Side-chain changes in a nanobody directed at a Propionispira DUF1883 protein

The nanobody covered a surface of the DUF1883 domain-containing protein from Propionispira made up of a long loop rich in aromatic residues, the end of the preceding helix and parts of neighboring strands. All structures and effects on binding described here came from computational prediction rather than laboratory testing.

Target sequence: MNFIKYDLGPVAGGNKVRVTLDIQANVMLMDRMNFSLYNDSLAFKYFGGYYKNSPVTIDVPDTDHWYVIIDLGGAAGPVKTTCSVIS

Starting nanobody sequence: QVQLVESGGGLVQAGGSLRLSCAASGRTDSINVVGWFRQAPGKEREFVAAILWFSGSAYYADSVKGRFTISRDNAKNTVYLQMNSLKPEDTAVYYCAALVSKGGTMSDPKDYDYWGQGTQVTVSS

In silico complex, binder last:
């Protein structure tokens, strides 16, 4: 699969993730197990969705090890993205 | 609101193939995920496959991975489920569903907002 991954490590519930991007894309927050499922093309649980505008903010629901995935599908070419945890 | 209509079900011999269609209409720009589920008599509704509407990225239940392929036709707002190497245990009513909410569990039917009427697939020995 064609995607950009941000490994956020441990993030406390109640924080937010702020993502900037110069394309429209799926931006998905998922825990370690669900990233493994995503990467294996199996059903997974995520927060977020398809976003047409930047910046994107996603609430972190629980304290866990989190990833942000930006799913590019079949898109090609350079993409500018940033990702940070904010409170 | 979104309307979904399934078609393509039928009777097929084990080892055969069928292609299901899910035609979407209405506010299709609001769809995030389209999923296929199935329900055999006396069983709970079971996840089969899902596709991210805009990217076309596909995800599968373990039991169908390698045999089934979900895809979409951008021009027709239609999602397909190509079912190959069919087995009697694939016999069920197949439903397509649309998730328009922000996030969810792809395999959980409770997270899907809109549902089609279902199409019967019967696989004989």
């Amino acid at each position: 699969m064609n995607f950009i991954k941000y490994d956020l490590g441990p993030v406390a519930g109640g924080n937010k993730v702020r993502v900037t991007l110069d394309i429209q894309a799926n931006v998905m927050l998922m825990d370690r197990m669900n990233f493994s499922l995503y990467n294996d093309s199996l059903a997974f649980k995520y927060f977020g969705g398809y976003y047409k505008n930047s910046p994107v903010t996603i609430d972190v629901p629980d304290t866990d090890h989190w990833y942000v995935i930006i799913d590019l599908g079949g898109a090609a070419g350079p993409v500018k993205t940033t990702c940070s945890v904010i409170s | 609101q979104v309307q979904l209509v399934e078609s393509g079900g039928g009777l097929v011999q084990a080892g055969g193939s069928l292609r299901l269609s899910c035609a979407a209409s209405g506010r299709t720009d609001s769809i995030n995920v389209v999923g296929w589920f199935r329900q055999a008599p006396g069983k709970e509704r079971e996840f089969v496959a899902a596709i991210l509407w805009f990217s076309g990225s596909a995800y599968y239940a373990d039991s169908v991975k390698g045999r089934f392929t979900i895809s979409r036709d951008n021009a027709k707002n239609t999602v397909y489920l190509q079912m190959n190497s069919l087995k009697p245990e694939d016999t069920a009513v197949y439903y397509c569903a649309a998730l328009v909410s922000k996030g969810g569990t792809m395999s959980d039917p409770k997270d899907y907002d809109y549902w089609g009427q279902g199409t019967q697939v019967t696989v004989s020995s």

Residues are numbered sequentially along each chain, not by an antibody convention. In the starting model, the binder's CDR3 ran along target residues A43 to Y51, largely through backbone hydrogen bonds, while CDR2 covered target D71 and nearby hydrophobic side chains. Each variant was built on the running best, and its changes were kept only if it improved on that design.

The first change, S107→V, replaced a CDR3 serine that grazed target A43. The variant was predicted to bind the target less well than the running best. Valine made the same marginal contact, and binder L52 lost its contact with target N26. The branched side chain may have shifted the loop without burying useful surface.

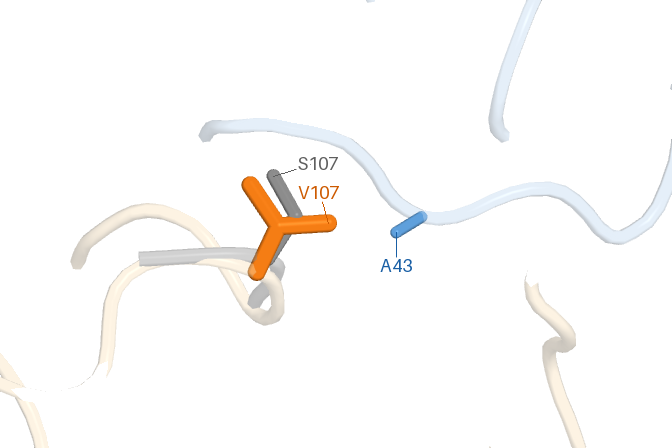
S107→V beside target A43, with the old side chain in gray, the new one in orange and target residues in blue. Here and below, any dashes link polar atoms that lie close in one sampled model; some don't hold up in repeat predictions, and the text doesn't count them.

L52→K altered a CDR2 leucine that rested against target N26, M28 and D71. This variant looked like a far worse binder in the prediction. No reliable bound arrangement emerged, so new contacts could not be assigned. Despite the nearby aspartate, the cost of burying a charge probably outweighed any attraction.

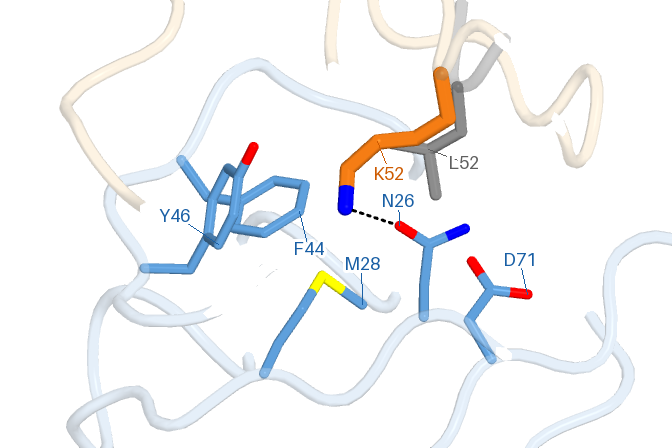
L52→K with target N26, M28, F44, Y46 and D71.

F54→I replaced the CDR2 ring that lay against target Y50. The result was a weaker predicted binder than the running best. Isoleucine still reached Y50, but a smaller aliphatic group presumably matched the flat tyrosine less well.

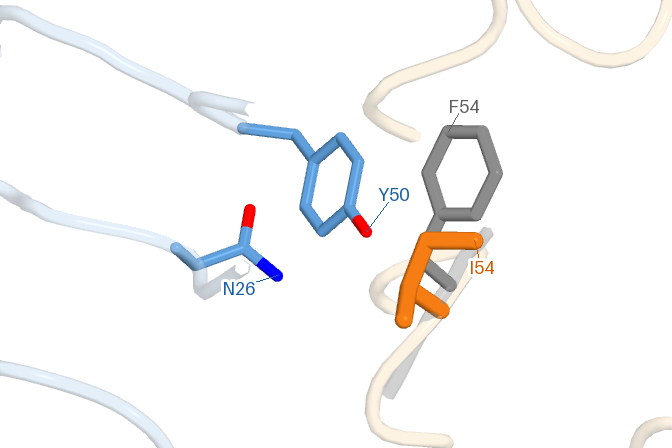
F54→I with target N26 and Y50.

S55→R and G104→E were made together. In CDR2, S55 hydrogen-bonded to target D71, and in CDR3, G104 formed a backbone hydrogen bond with target Y46. The computed effect on binding was unfavorable. E104 kept the backbone bond, whereas R55 only brushed target N26 and D71 to G73. Binder F54 gained a backbone bond to target N26, and binder K102 reached target G49. Losing the serine's bond was a plausible cause, although the changes were not separated.

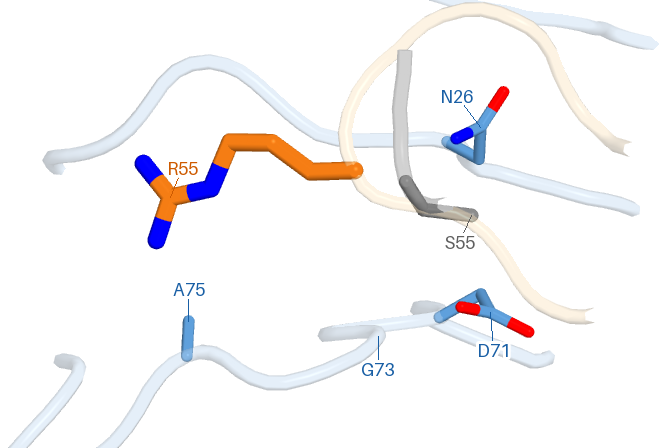
S55→R with target N26, D71, G73 and A75.

T105→A shortened a CDR3 residue lying against target K45. This variant was predicted to bind about as well as the running best and was not kept. Alanine preserved the contact, suggesting that the threonine hydroxyl contributed little.

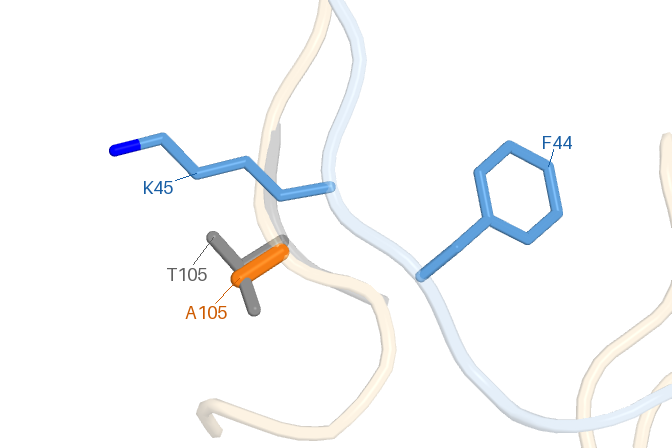
T105→A with target F44 and K45.

S101→R lengthened a CDR3 residue that had no consistent contact with the target. The variant looked like a better binder in the model and became the running best. Arginine made no consistent contact either, so the interface offered no direct explanation.

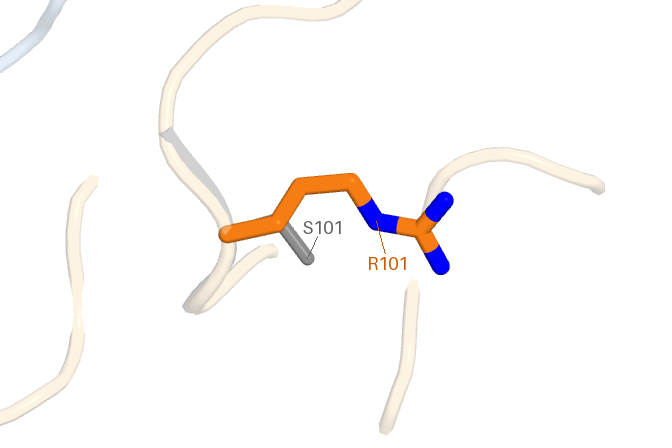
S101→R, with no target residue near enough to be drawn.

M106→F changed a CDR3 methionine that nestled against target A43, F44 and Y46 and formed a backbone hydrogen bond with F44. Predicted binding was far weaker than for the running best. Phenylalanine retained these contacts, which therefore did not explain the loss. A rigid ring may have fitted poorly where a flexible chain could adapt.

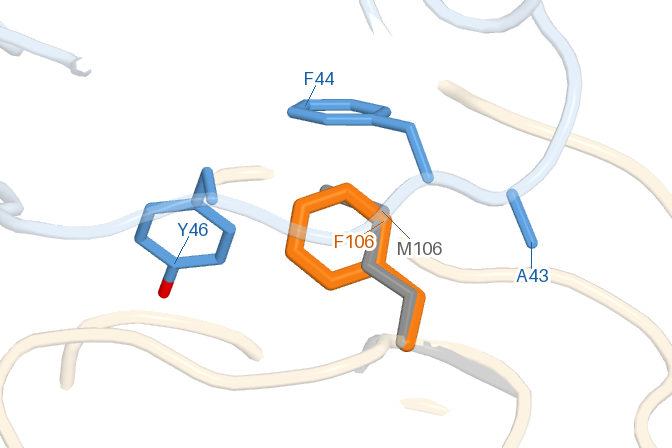
M106→F with target A43, F44 and Y46.

K102→R and T105→D were combined in CDR3. K102 lay against target G48 and Y51 and hydrogen-bonded to the backbone of Y50, while T105 touched target K45. The predicted effect was favorable, and both changes were carried forward. The contacts remained the same. Arginine can lie flat on aromatic rings, and aspartate could complement the charge of K45, but no salt bridge appeared and neither change could be credited alone.

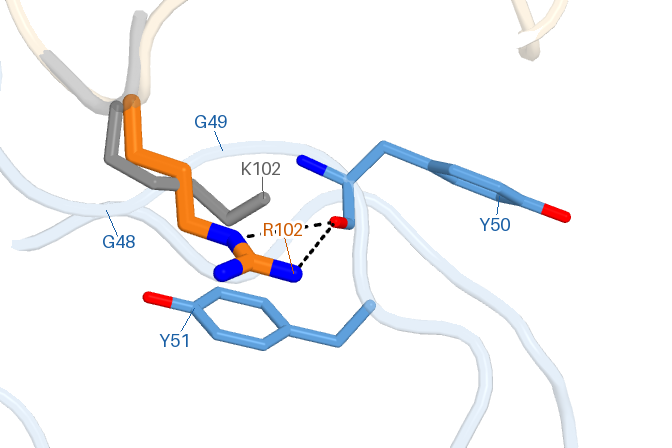
K102→R with target G48, G49, Y50 and Y51.

Y59→M replaced a CDR2 tyrosine that contacted target M1, Y38, S41, L42 and F44 and hydrogen-bonded to D71. The variant was predicted to bind the target better and became the running best. Methionine gave up the hydrogen bond, kept the other contacts and added target A43. A flexible nonpolar chain apparently suited this largely hydrophobic patch enough to offset the lost bond.

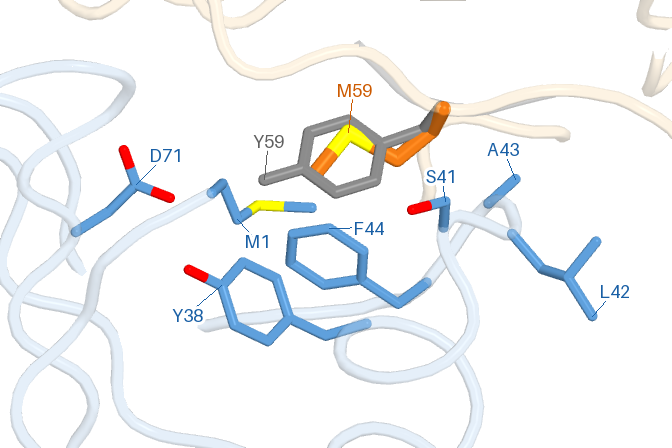
Y59→M with target M1, Y38, S41, L42, A43, F44 and D71.

F54→V and G104→I altered the binder's ring against target Y50 and the glycine bonded to the backbone of target Y46. The pair looked worse for binding in the prediction. V54 still touched Y50, I104 kept the backbone bond and added packing against Y46, and binder R102 reached target G49. However, binder V33 and M106 lost contact with Y46, and M106 lost its backbone bond to target F44. Isoleucine may have crowded its neighbors, though removing the ring at 54 could also have accounted for the decline.

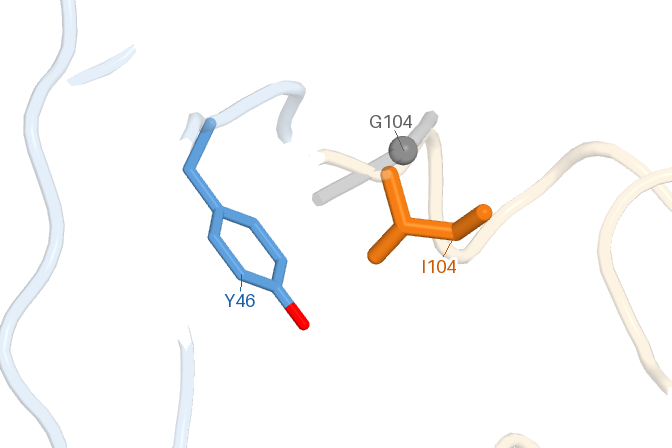
G104→I with target Y46.

A58→S added a hydroxyl to a CDR2 residue in marginal contact with target M1 and S41. Predicted binding was essentially no different from the running best, and alanine stayed. Serine only skimmed S41 and formed no hydrogen bond to the target, consistent with a peripheral position.

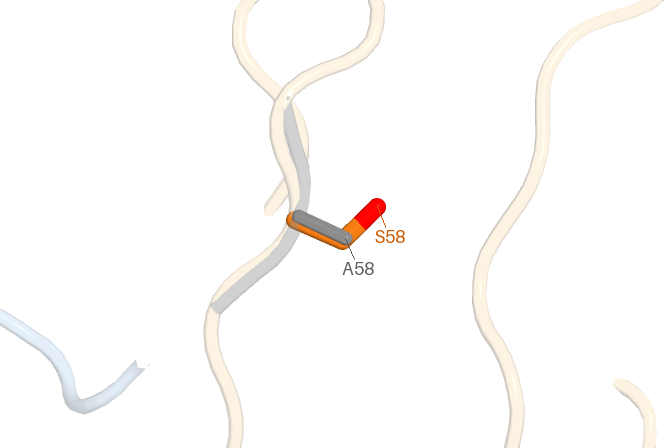
A58→S, with no target residue near enough to be drawn.

D105→E extended the binder's acidic side chain beside target K45. The computed effect was neutral, and aspartate was retained. Glutamate made the same contact. Together with the alanine result, this suggested a position tolerant of different side chains.

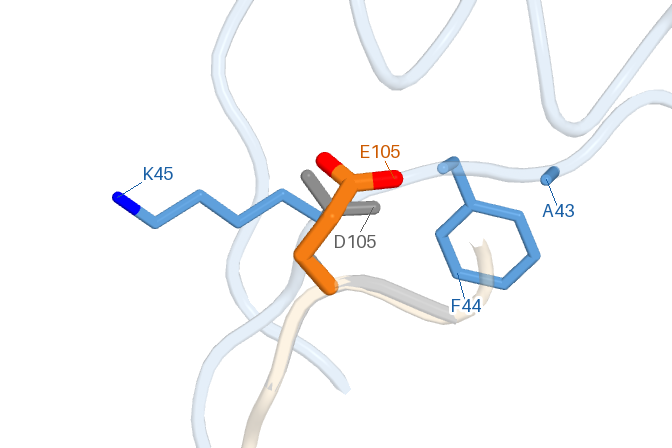
D105→E with target A43, F44 and K45.

M106→F was tried again, now with R102, D105 and M59 in the binder, replacing the methionine against target A43, F44 and Y46. The variant was predicted to be a far worse binder than the running best. The ring kept the backbone bond and the contacts with F44 and Y46 but lost A43. Binder V33 also parted from target Y46, and binder L52 from target M28, suggesting that the bulkier residue disturbed the surrounding fit.

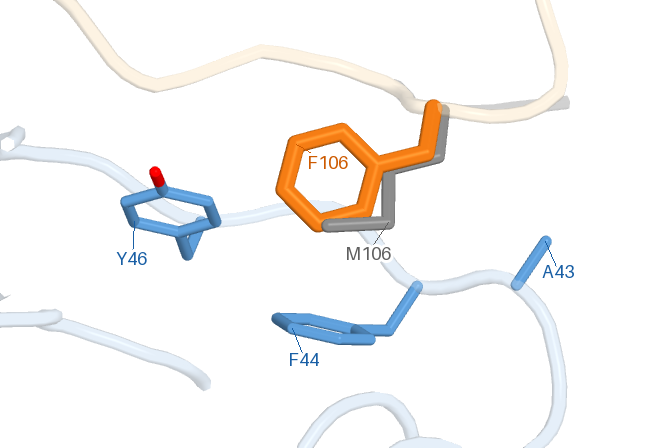
M106→F with target A43, F44 and Y46.

R102→Q removed the charge from the CDR3 residue that touched target G48 and Y51 and bonded to the backbone of Y50. In the model it looked neither better nor worse for binding, so arginine stayed. Glutamine kept only the G48 contact, implying that the other interactions, and the positive charge, were dispensable.

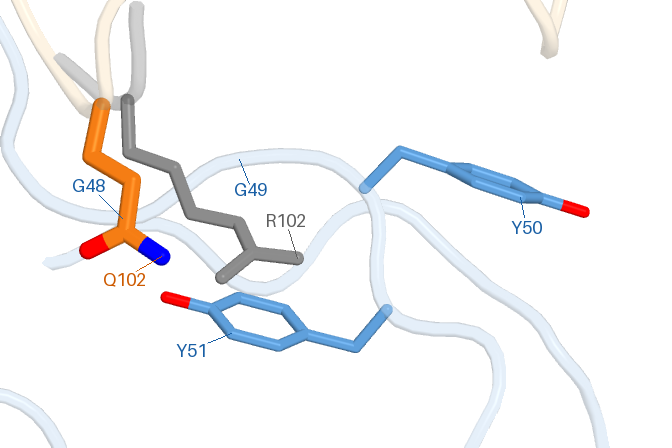
R102→Q with target G48, G49, Y50 and Y51.

V33→L and S55→D changed a CDR1 valine against target Y46 and the CDR2 serine bonded to target D71. This variant was a weaker predicted binder than the running best. L33 kept its contact. D55 hydrogen-bonded to target N26 and touched G73, but placed a negative charge near D71, and binder L52 lost its contact with D71. Repulsion was plausible, as was loss of the serine's bond, which also occurred with arginine here. The leucine's share remained unknown.

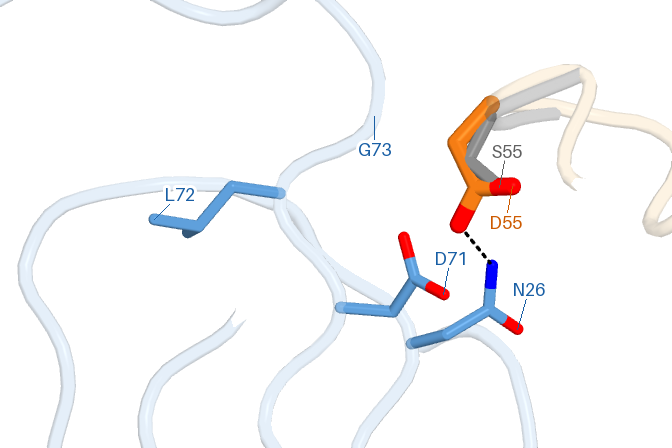
S55→D with target N26, D71, L72 and G73.

M106→K put a charged chain of similar length in place of the methionine against target A43, F44 and Y46. The predicted effect was strongly unfavorable. Lysine touched only Y46 and lost the backbone bond to F44. Binder R102 gained target G49, but binder V33, L52 and M59 lost target Y46, D71 and S41, respectively. Considered alongside phenylalanine, this suggested a site requiring both nonpolar character and a suitable shape.

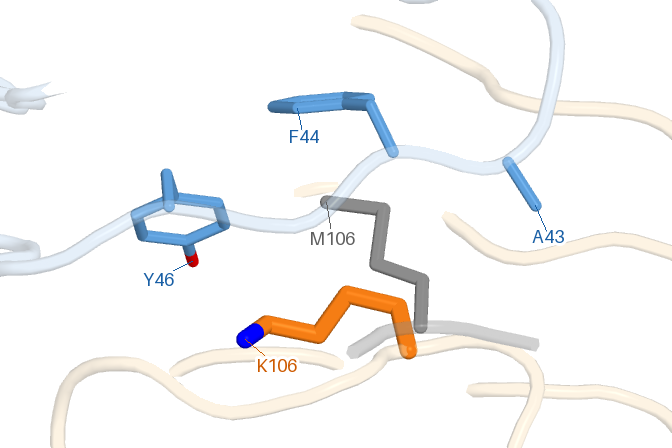
M106→K with target A43, F44 and Y46.

F54→V was paired with G103→V, altering the ring against target Y50 and a CDR3 glycine that formed a backbone hydrogen bond with target G48. The variant was predicted to bind less well than the running best. V54 still touched Y50, while V103 lost the backbone bond and leaned against target F47. Binder R102 took up a backbone bond with G48, and binder R101 made one to target Y46. The loop had apparently rearranged, but the lost ring at 54 could equally have been responsible.

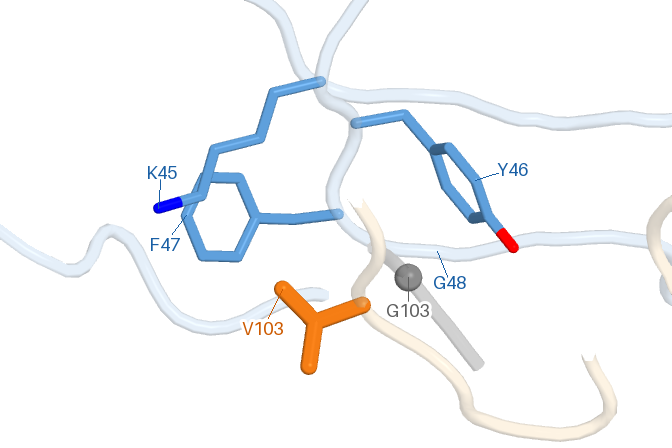
G103→V with target K45, Y46, F47 and G48.

The best design overall carried Y59→M, S101→R, K102→R and T105→D. It was predicted to bind far better than the starting nanobody, and its interface was modelled with confidence.

Final nanobody sequence: QVQLVESGGGLVQAGGSLRLSCAASGRTDSINVVGWFRQAPGKEREFVAAILWFSGSAMYADSVKGRFTISRDNAKNTVYLQMNSLKPEDTAVYYCAALVRRGGDMSDPKDYDYWGQGTQVTVSS

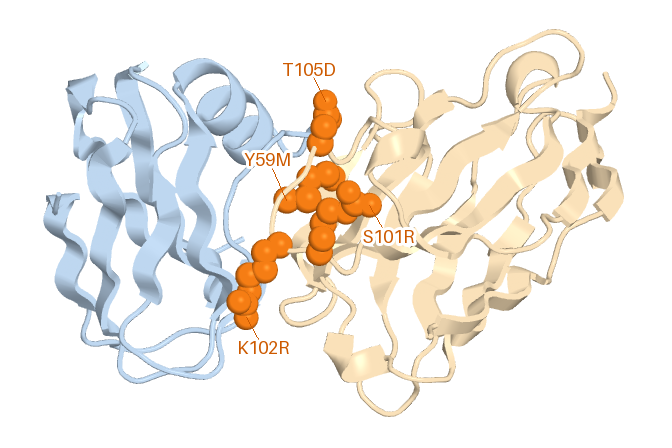
The whole final complex, with the target in pale blue, the binder in pale orange and the side chains that differ from the start as orange spheres.

Against this target, the predictions favor a CDR3 that pairs its backbone with target F44, Y46 and G48 and places a slender, nonpolar methionine at binder position 106. In CDR2 they favor leucine at 52 against target M28 and D71, an aromatic ring at 54 against target Y50, and methionine at 59 in the patch around target Y38, L42 and F44. The best design also kept the serines at 55 and 57 that bond to target D71, along with framework contacts from binder F47, Y60 and K65. Arginine at 101 is favored for reasons the contacts did not reveal, while binder positions 58, 102 and 105 tolerated the single changes tried.

The predictions argue most strongly against lysine at binder position 52 or 106 and phenylalanine at 106, and also against a smaller aliphatic residue at 54 or valine at 107. Charged residues at 55 and replacements for the glycines at 103 and 104 appear best avoided too, although that evidence came only from paired changes.